Binder design against an IDEAL domain-containing protein

The target is an IDEAL domain-containing protein from Bacillaceae.

Target sequence: MIGKGVRTEMKKTANSRKRPDGDKRMAVLRLELDYELATLYEAMMENDEEKKKECKRRLEKLRQELMRLQV

Starting minibinder: MSEKLEELLEKLIELKKEFKENYSDPESASKTLKKIKKVQKKIVKEAKKSEDDPEAMKKVNYVIRSVQYSLWGYAMRVLDKAEASSSSKKKKKQ

All structures and changes in binding described here are predicted, not measured.

Should Pro26Glu + Asn61Phe + Arg65Ile be avoided in the starting binder?

Prediction: Yes, binding drops. Helix 2 gains an acid, and two polar side chains in helix 3 become hydrophobic. Neither design can be placed reliably on the target, so contacts cannot explain the drop. The starting binder remains the current lead.

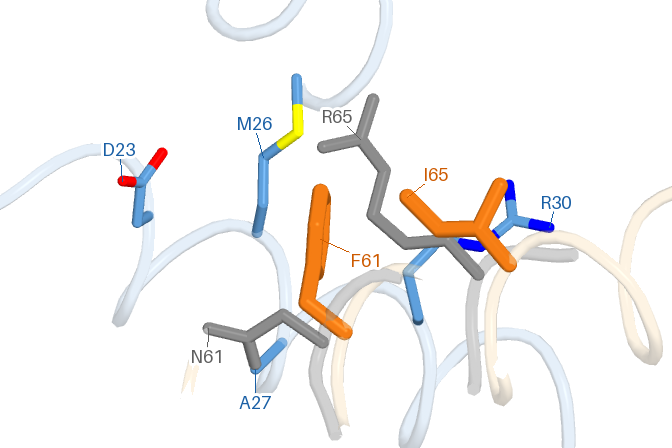
Arg65Ile and Asn61Phe near target Asp23, Met26, Ala27 and Arg30, with the old binder overlaid on the new pose, old side chains gray, new ones orange and target residues blue. Dashes in these pictures mark polar contacts in a single prediction; the text follows the consensus of the predictions, so the two can differ.

Does Phe19Lys weaken or strengthen binding to the target?

Prediction: It weakens binding. An aromatic ring in helix 1 gives way to a flexible, positively charged chain. The binder's placement stays uncertain, and the swap is dropped.

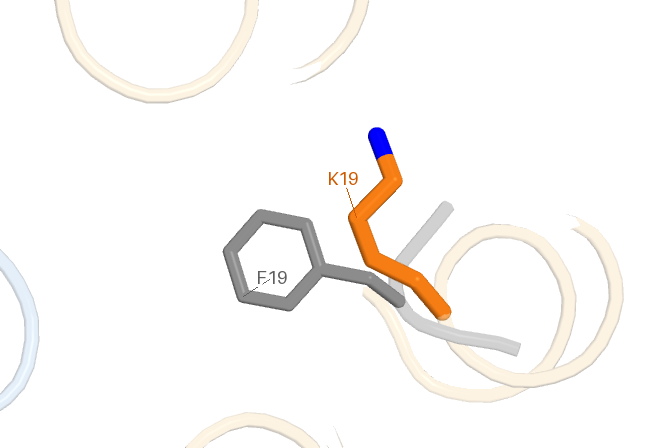
Phe19Lys, with the old binder overlaid on the new pose and no target residue close enough to show.

Is the Leu71Ala variant worth pursuing for binding?

Prediction: No, it binds worse. Alanine suits helix 3 but offers less hydrophobic surface than leucine. That may matter, though no dependable complex shows it.

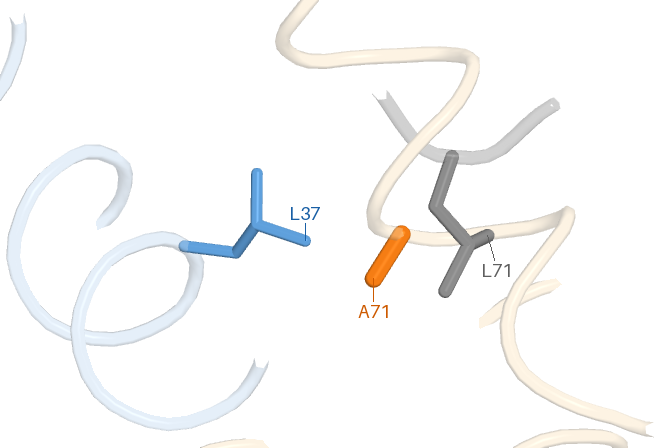
Leu71Ala beside target Leu37.

What happens to binding if Gln68Pro + Ala82Asp + Ser86Leu is introduced?

Prediction: Binding decreases. All three swaps lie in helix 3, which a proline could disrupt, but this step neither isolates that effect nor yields trustworthy contacts.

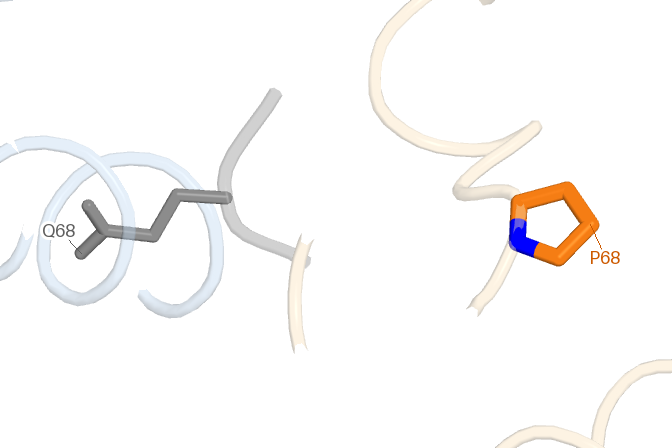
Gln68Pro, with the old binder overlaid on the new pose and no target residue in range.

Does Leu71Val + Ala75Gln + Leu79Met retain less affinity than the current lead?

Prediction: Yes, it retains less. Valine favors helices less than leucine does, and glutamine adds polarity to a hydrophobic stripe of helix 3. With the docking unresolved, these are only possible causes.

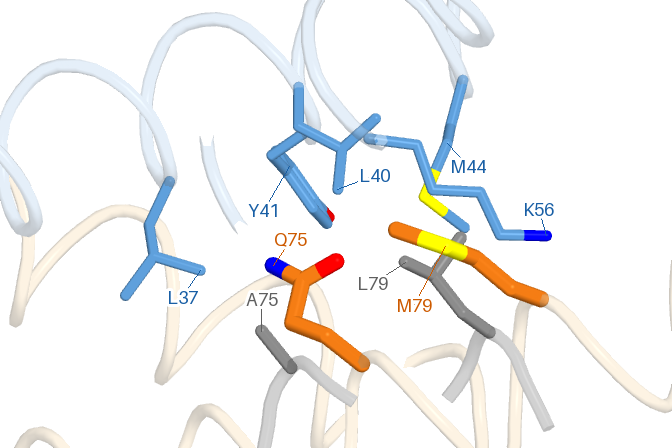
Ala75Gln and Leu79Met near target Leu37, Leu40, Tyr41, Met44 and Lys56.

Is binding diminished in the Tyr23Trp + Pro26Met + Lys58Ile variant?

Prediction: Yes, it is diminished. The swaps add hydrophobic character to a loop, helix 2 and helix 3, respectively, but no definite interface emerges to explain the loss.

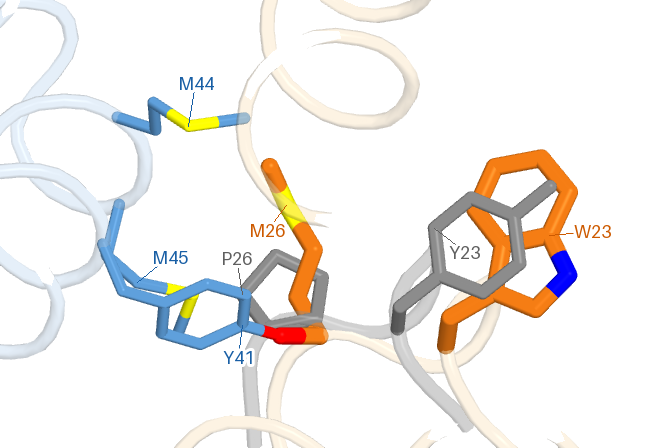
Pro26Met and Tyr23Trp near target Tyr41, Met44 and Met45.

Should Ser30Trp be avoided?

Prediction: Yes, binding falls. A small polar side chain in helix 2 becomes a bulky aromatic one. Crowding is conceivable, but the placement is too doubtful to tell.

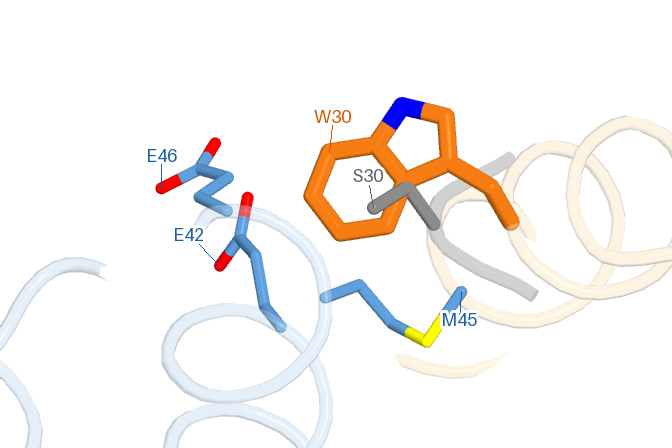
Ser30Trp near target Glu42, Met45 and Glu46, with the old binder overlaid on the new pose.

Does Gln40Leu strengthen or weaken binding?

Prediction: It weakens it. Helix 2 loses an amide capable of hydrogen bonding, although no partner can be assigned in either design.

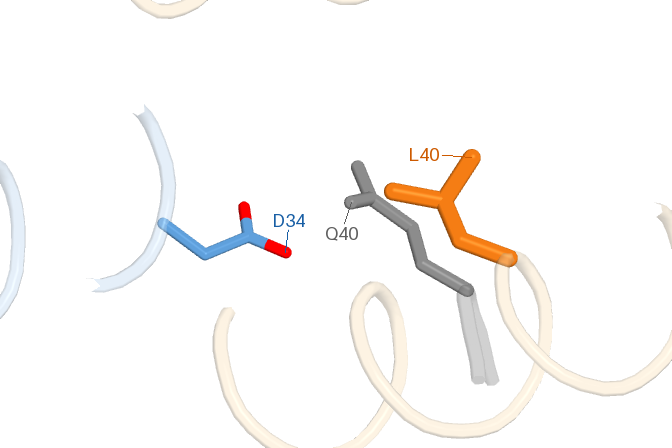
Gln40Leu beside target Asp34.

Is Asn61Gln + Ala75Leu + Leu79Ile worth pursuing?

Prediction: No, it binds worse. These helix 3 swaps keep each side chain's general chemistry while changing its size or branching. No reliable contacts reveal which change matters.

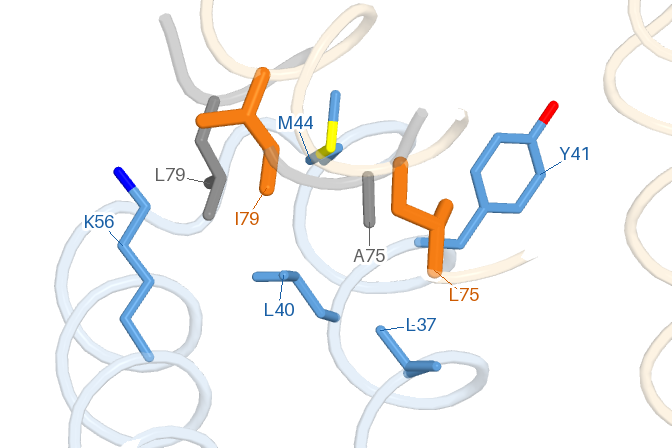
Leu79Ile and Ala75Leu near target Leu37, Leu40, Tyr41, Met44 and Lys56.

Suppose Phe19Leu is introduced. What happens to binding?

Prediction: Binding decreases. The docking is still unsettled, but since both lysine and leucine fall short here, helix 1 may need the ring itself. The starting binder is still the current lead.

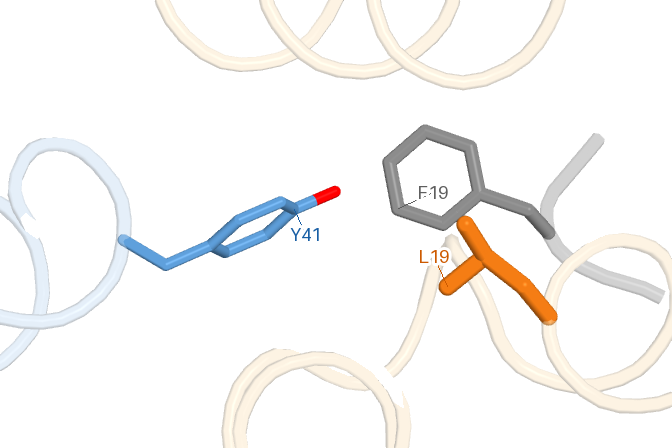
Phe19Leu beside target Tyr41.

Does Ala82His retain less affinity than the current lead?

Prediction: No, it holds more. The binder now takes a well-defined position on the target. Its His82, in helix 3, rests against target Met44 and Lys52, hydrogen bonding to Lys52 and to the backbone of Met44. A ring that both packs and hydrogen bonds plausibly supplies an anchor that alanine cannot. This variant becomes the current lead.

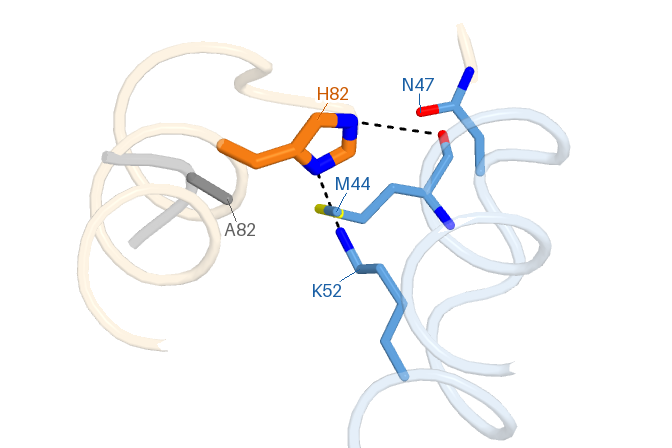
Ala82His near target Met44, Asn47 and Lys52.

Is binding diminished in the Asn61Lys variant?

Prediction: No, it is about the same. In helix 3, Asn61 only grazes target Arg30, and lysine finds no lasting partner. Elsewhere, binder Tyr69 and Met76 gain contact with target Leu66 and Glu60, respectively, while binder Arg65 loses its hydrogen bond to the backbone of target Val71. These shifts may offset each other, and the swap is not kept.

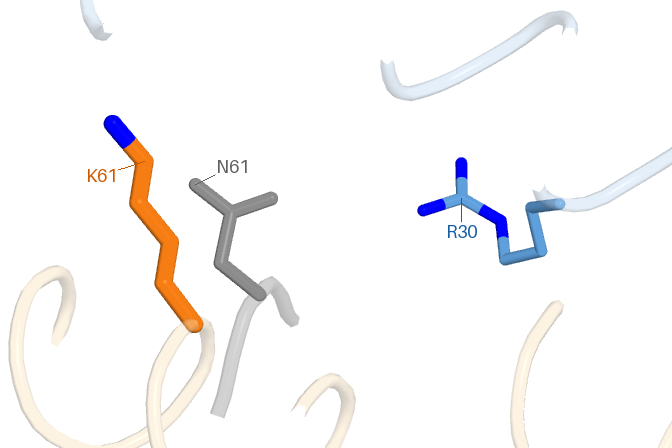
Asn61Lys beside target Arg30.

Should Phe19Leu + Leu33Arg + Leu71Gly be avoided?

Prediction: Yes, binding drops sharply. In the current lead, Phe19 in helix 1 meets target Tyr41, Leu33 in helix 2 meets target Leu37 and Tyr41, and Leu71 in helix 3 meets target Leu37. The variant no longer docks convincingly. Removing a ring, adding a charge and cutting a side chain away could each spoil this hydrophobic cluster, but the step cannot separate them. None is kept.

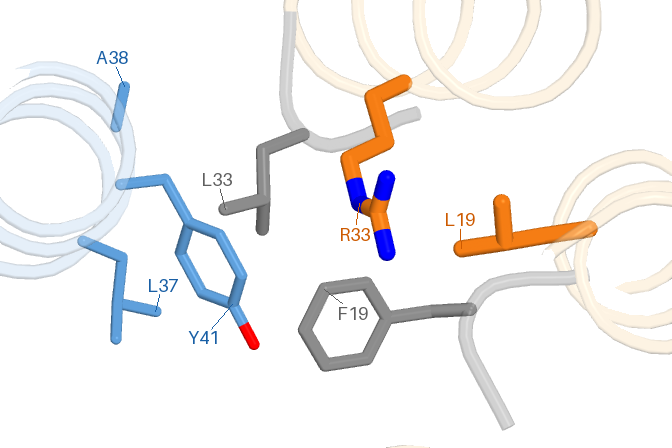
Leu33Arg and Phe19Leu near target Leu37, Ala38 and Tyr41, with the variant overlaid on the earlier design's pose.

With binder His82 in place, does Phe19Leu alone weaken or strengthen binding?

Prediction: It weakens binding greatly. This swap by itself costs the binder its defined placement, and it is dropped again. Leucine is hydrophobic but probably lacks the reach and flat face that Phe19 offers target Tyr41, a reading that also fits the loss with lysine.

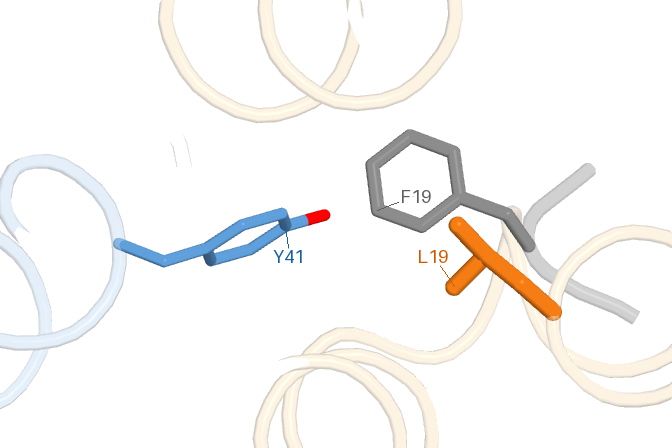
Phe19Leu next to target Tyr41.

Is the Tyr69Leu variant worth pursuing for binding?

Prediction: Yes, it binds far better. Tyr69 in helix 3 has no stable partner, whereas leucine nestles against target Leu66 and Met67. A compact nonpolar side chain seems to fit this greasy patch better than a large ring bearing a hydroxyl.

Nearby, binder Asn61 gains a hydrogen bond to target Asp23 and contact with target Met26, and binder Tyr62 settles against target Val71. Binder Arg65 gives up its hydrogen bond to the Val71 backbone, and binder Trp72 leaves target Leu33. This wider adjustment may contribute to the gain. The variant becomes the current lead.

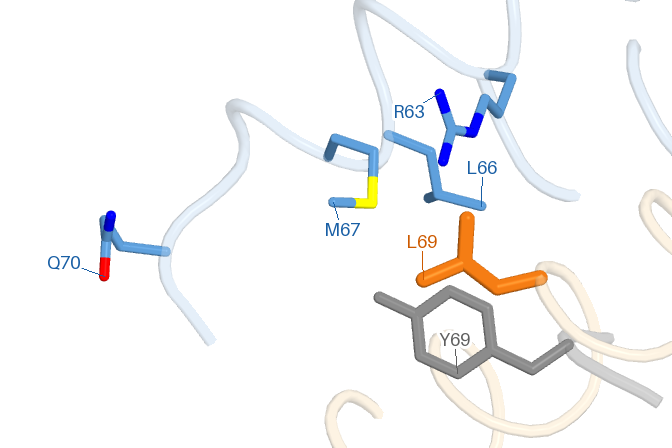
Tyr69Leu near target Arg63, Leu66, Met67 and Gln70.

What happens to binding if Glu27Leu + Val78Ala + Asp80Asn is introduced?

Prediction: Binding increases. Position 27 in helix 2 only brushes target Met45, before and after. In helix 3, Ala78 keeps valine's contact with target Tyr41 but not with target Met44, and Asn80 forfeits aspartate's salt bridge to target Lys56 without finding a steady replacement.

Those local losses do not explain the gain. However, binder Ala75 now reaches target Tyr41, and binder His82 adds a hydrogen bond to target Asn47, suggesting that helix 3 seats more snugly. No single swap can be credited, and all three pass into the current lead.

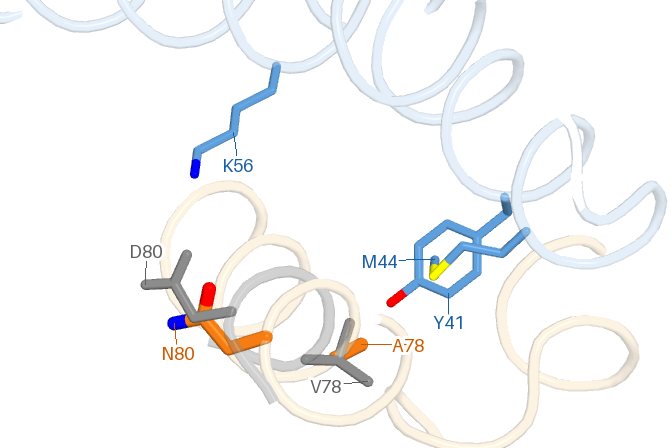
Val78Ala and Asp80Asn near target Tyr41, Met44 and Lys56.

Does Trp72Phe retain less affinity than the current lead?

Prediction: No, it retains about the same. Either ring at this helix 3 position lies against target Leu59, Glu60 and Arg63. Phenylalanine cannot make tryptophan's hydrogen bond to the Leu59 backbone, and binder Met76 also loses touch with that residue. The shared aromatic packing therefore appears to matter more than the hydrogen bond. Trp72 stays.

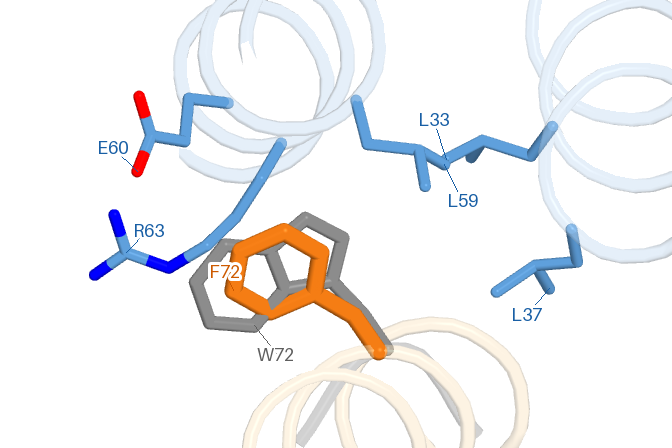
Trp72Phe near target Leu33, Leu37, Leu59, Glu60 and Arg63.

The best design overall carries Glu27Leu + Tyr69Leu + Val78Ala + Asp80Asn + Ala82His. It has a confidently modelled interface and is predicted to bind far better than the starting binder.

Final sequence: MSEKLEELLEKLIELKKEFKENYSDPLSASKTLKKIKKVQKKIVKEAKKSEDDPEAMKKVNYVIRSVQLSLWGYAMRALNKHEASSSSKKKKKQ

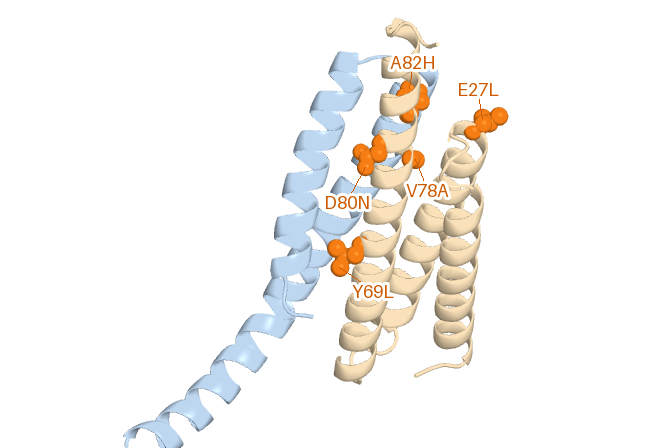
The whole final complex, with the target pale blue, the binder pale orange and side chains that differ from the start as orange spheres.

What does this target want from a binder?

The predictions favor hydrophobic cover for target Leu37 and Tyr41, supplied by an aromatic ring at binder position 19 and leucines at 33 and 71. They also favor a compact nonpolar side chain, leucine, at binder position 69 against target Leu66 and Met67, and a hydrogen-bonding histidine at binder position 82 beside target Met44, Asn47 and Lys52. Between these sites, binder position 72 accepts tryptophan or phenylalanine.

In the final model, the amides of binder Gln40 and Gln68 hydrogen bond to target Asp34, binder Arg65 bonds to the backbone near the target's C-terminus, and binder Leu79 covers target Leu40 and Met44. Small alanines at binder positions 75 and 78 sit against target Tyr41. Of these supporting positions, only 40 is tested alone.

The predictions disfavor replacing binder Phe19 with leucine or lysine, trimming Leu71 to alanine, trading the Gln40 amide for leucine, and putting tryptophan at position 30.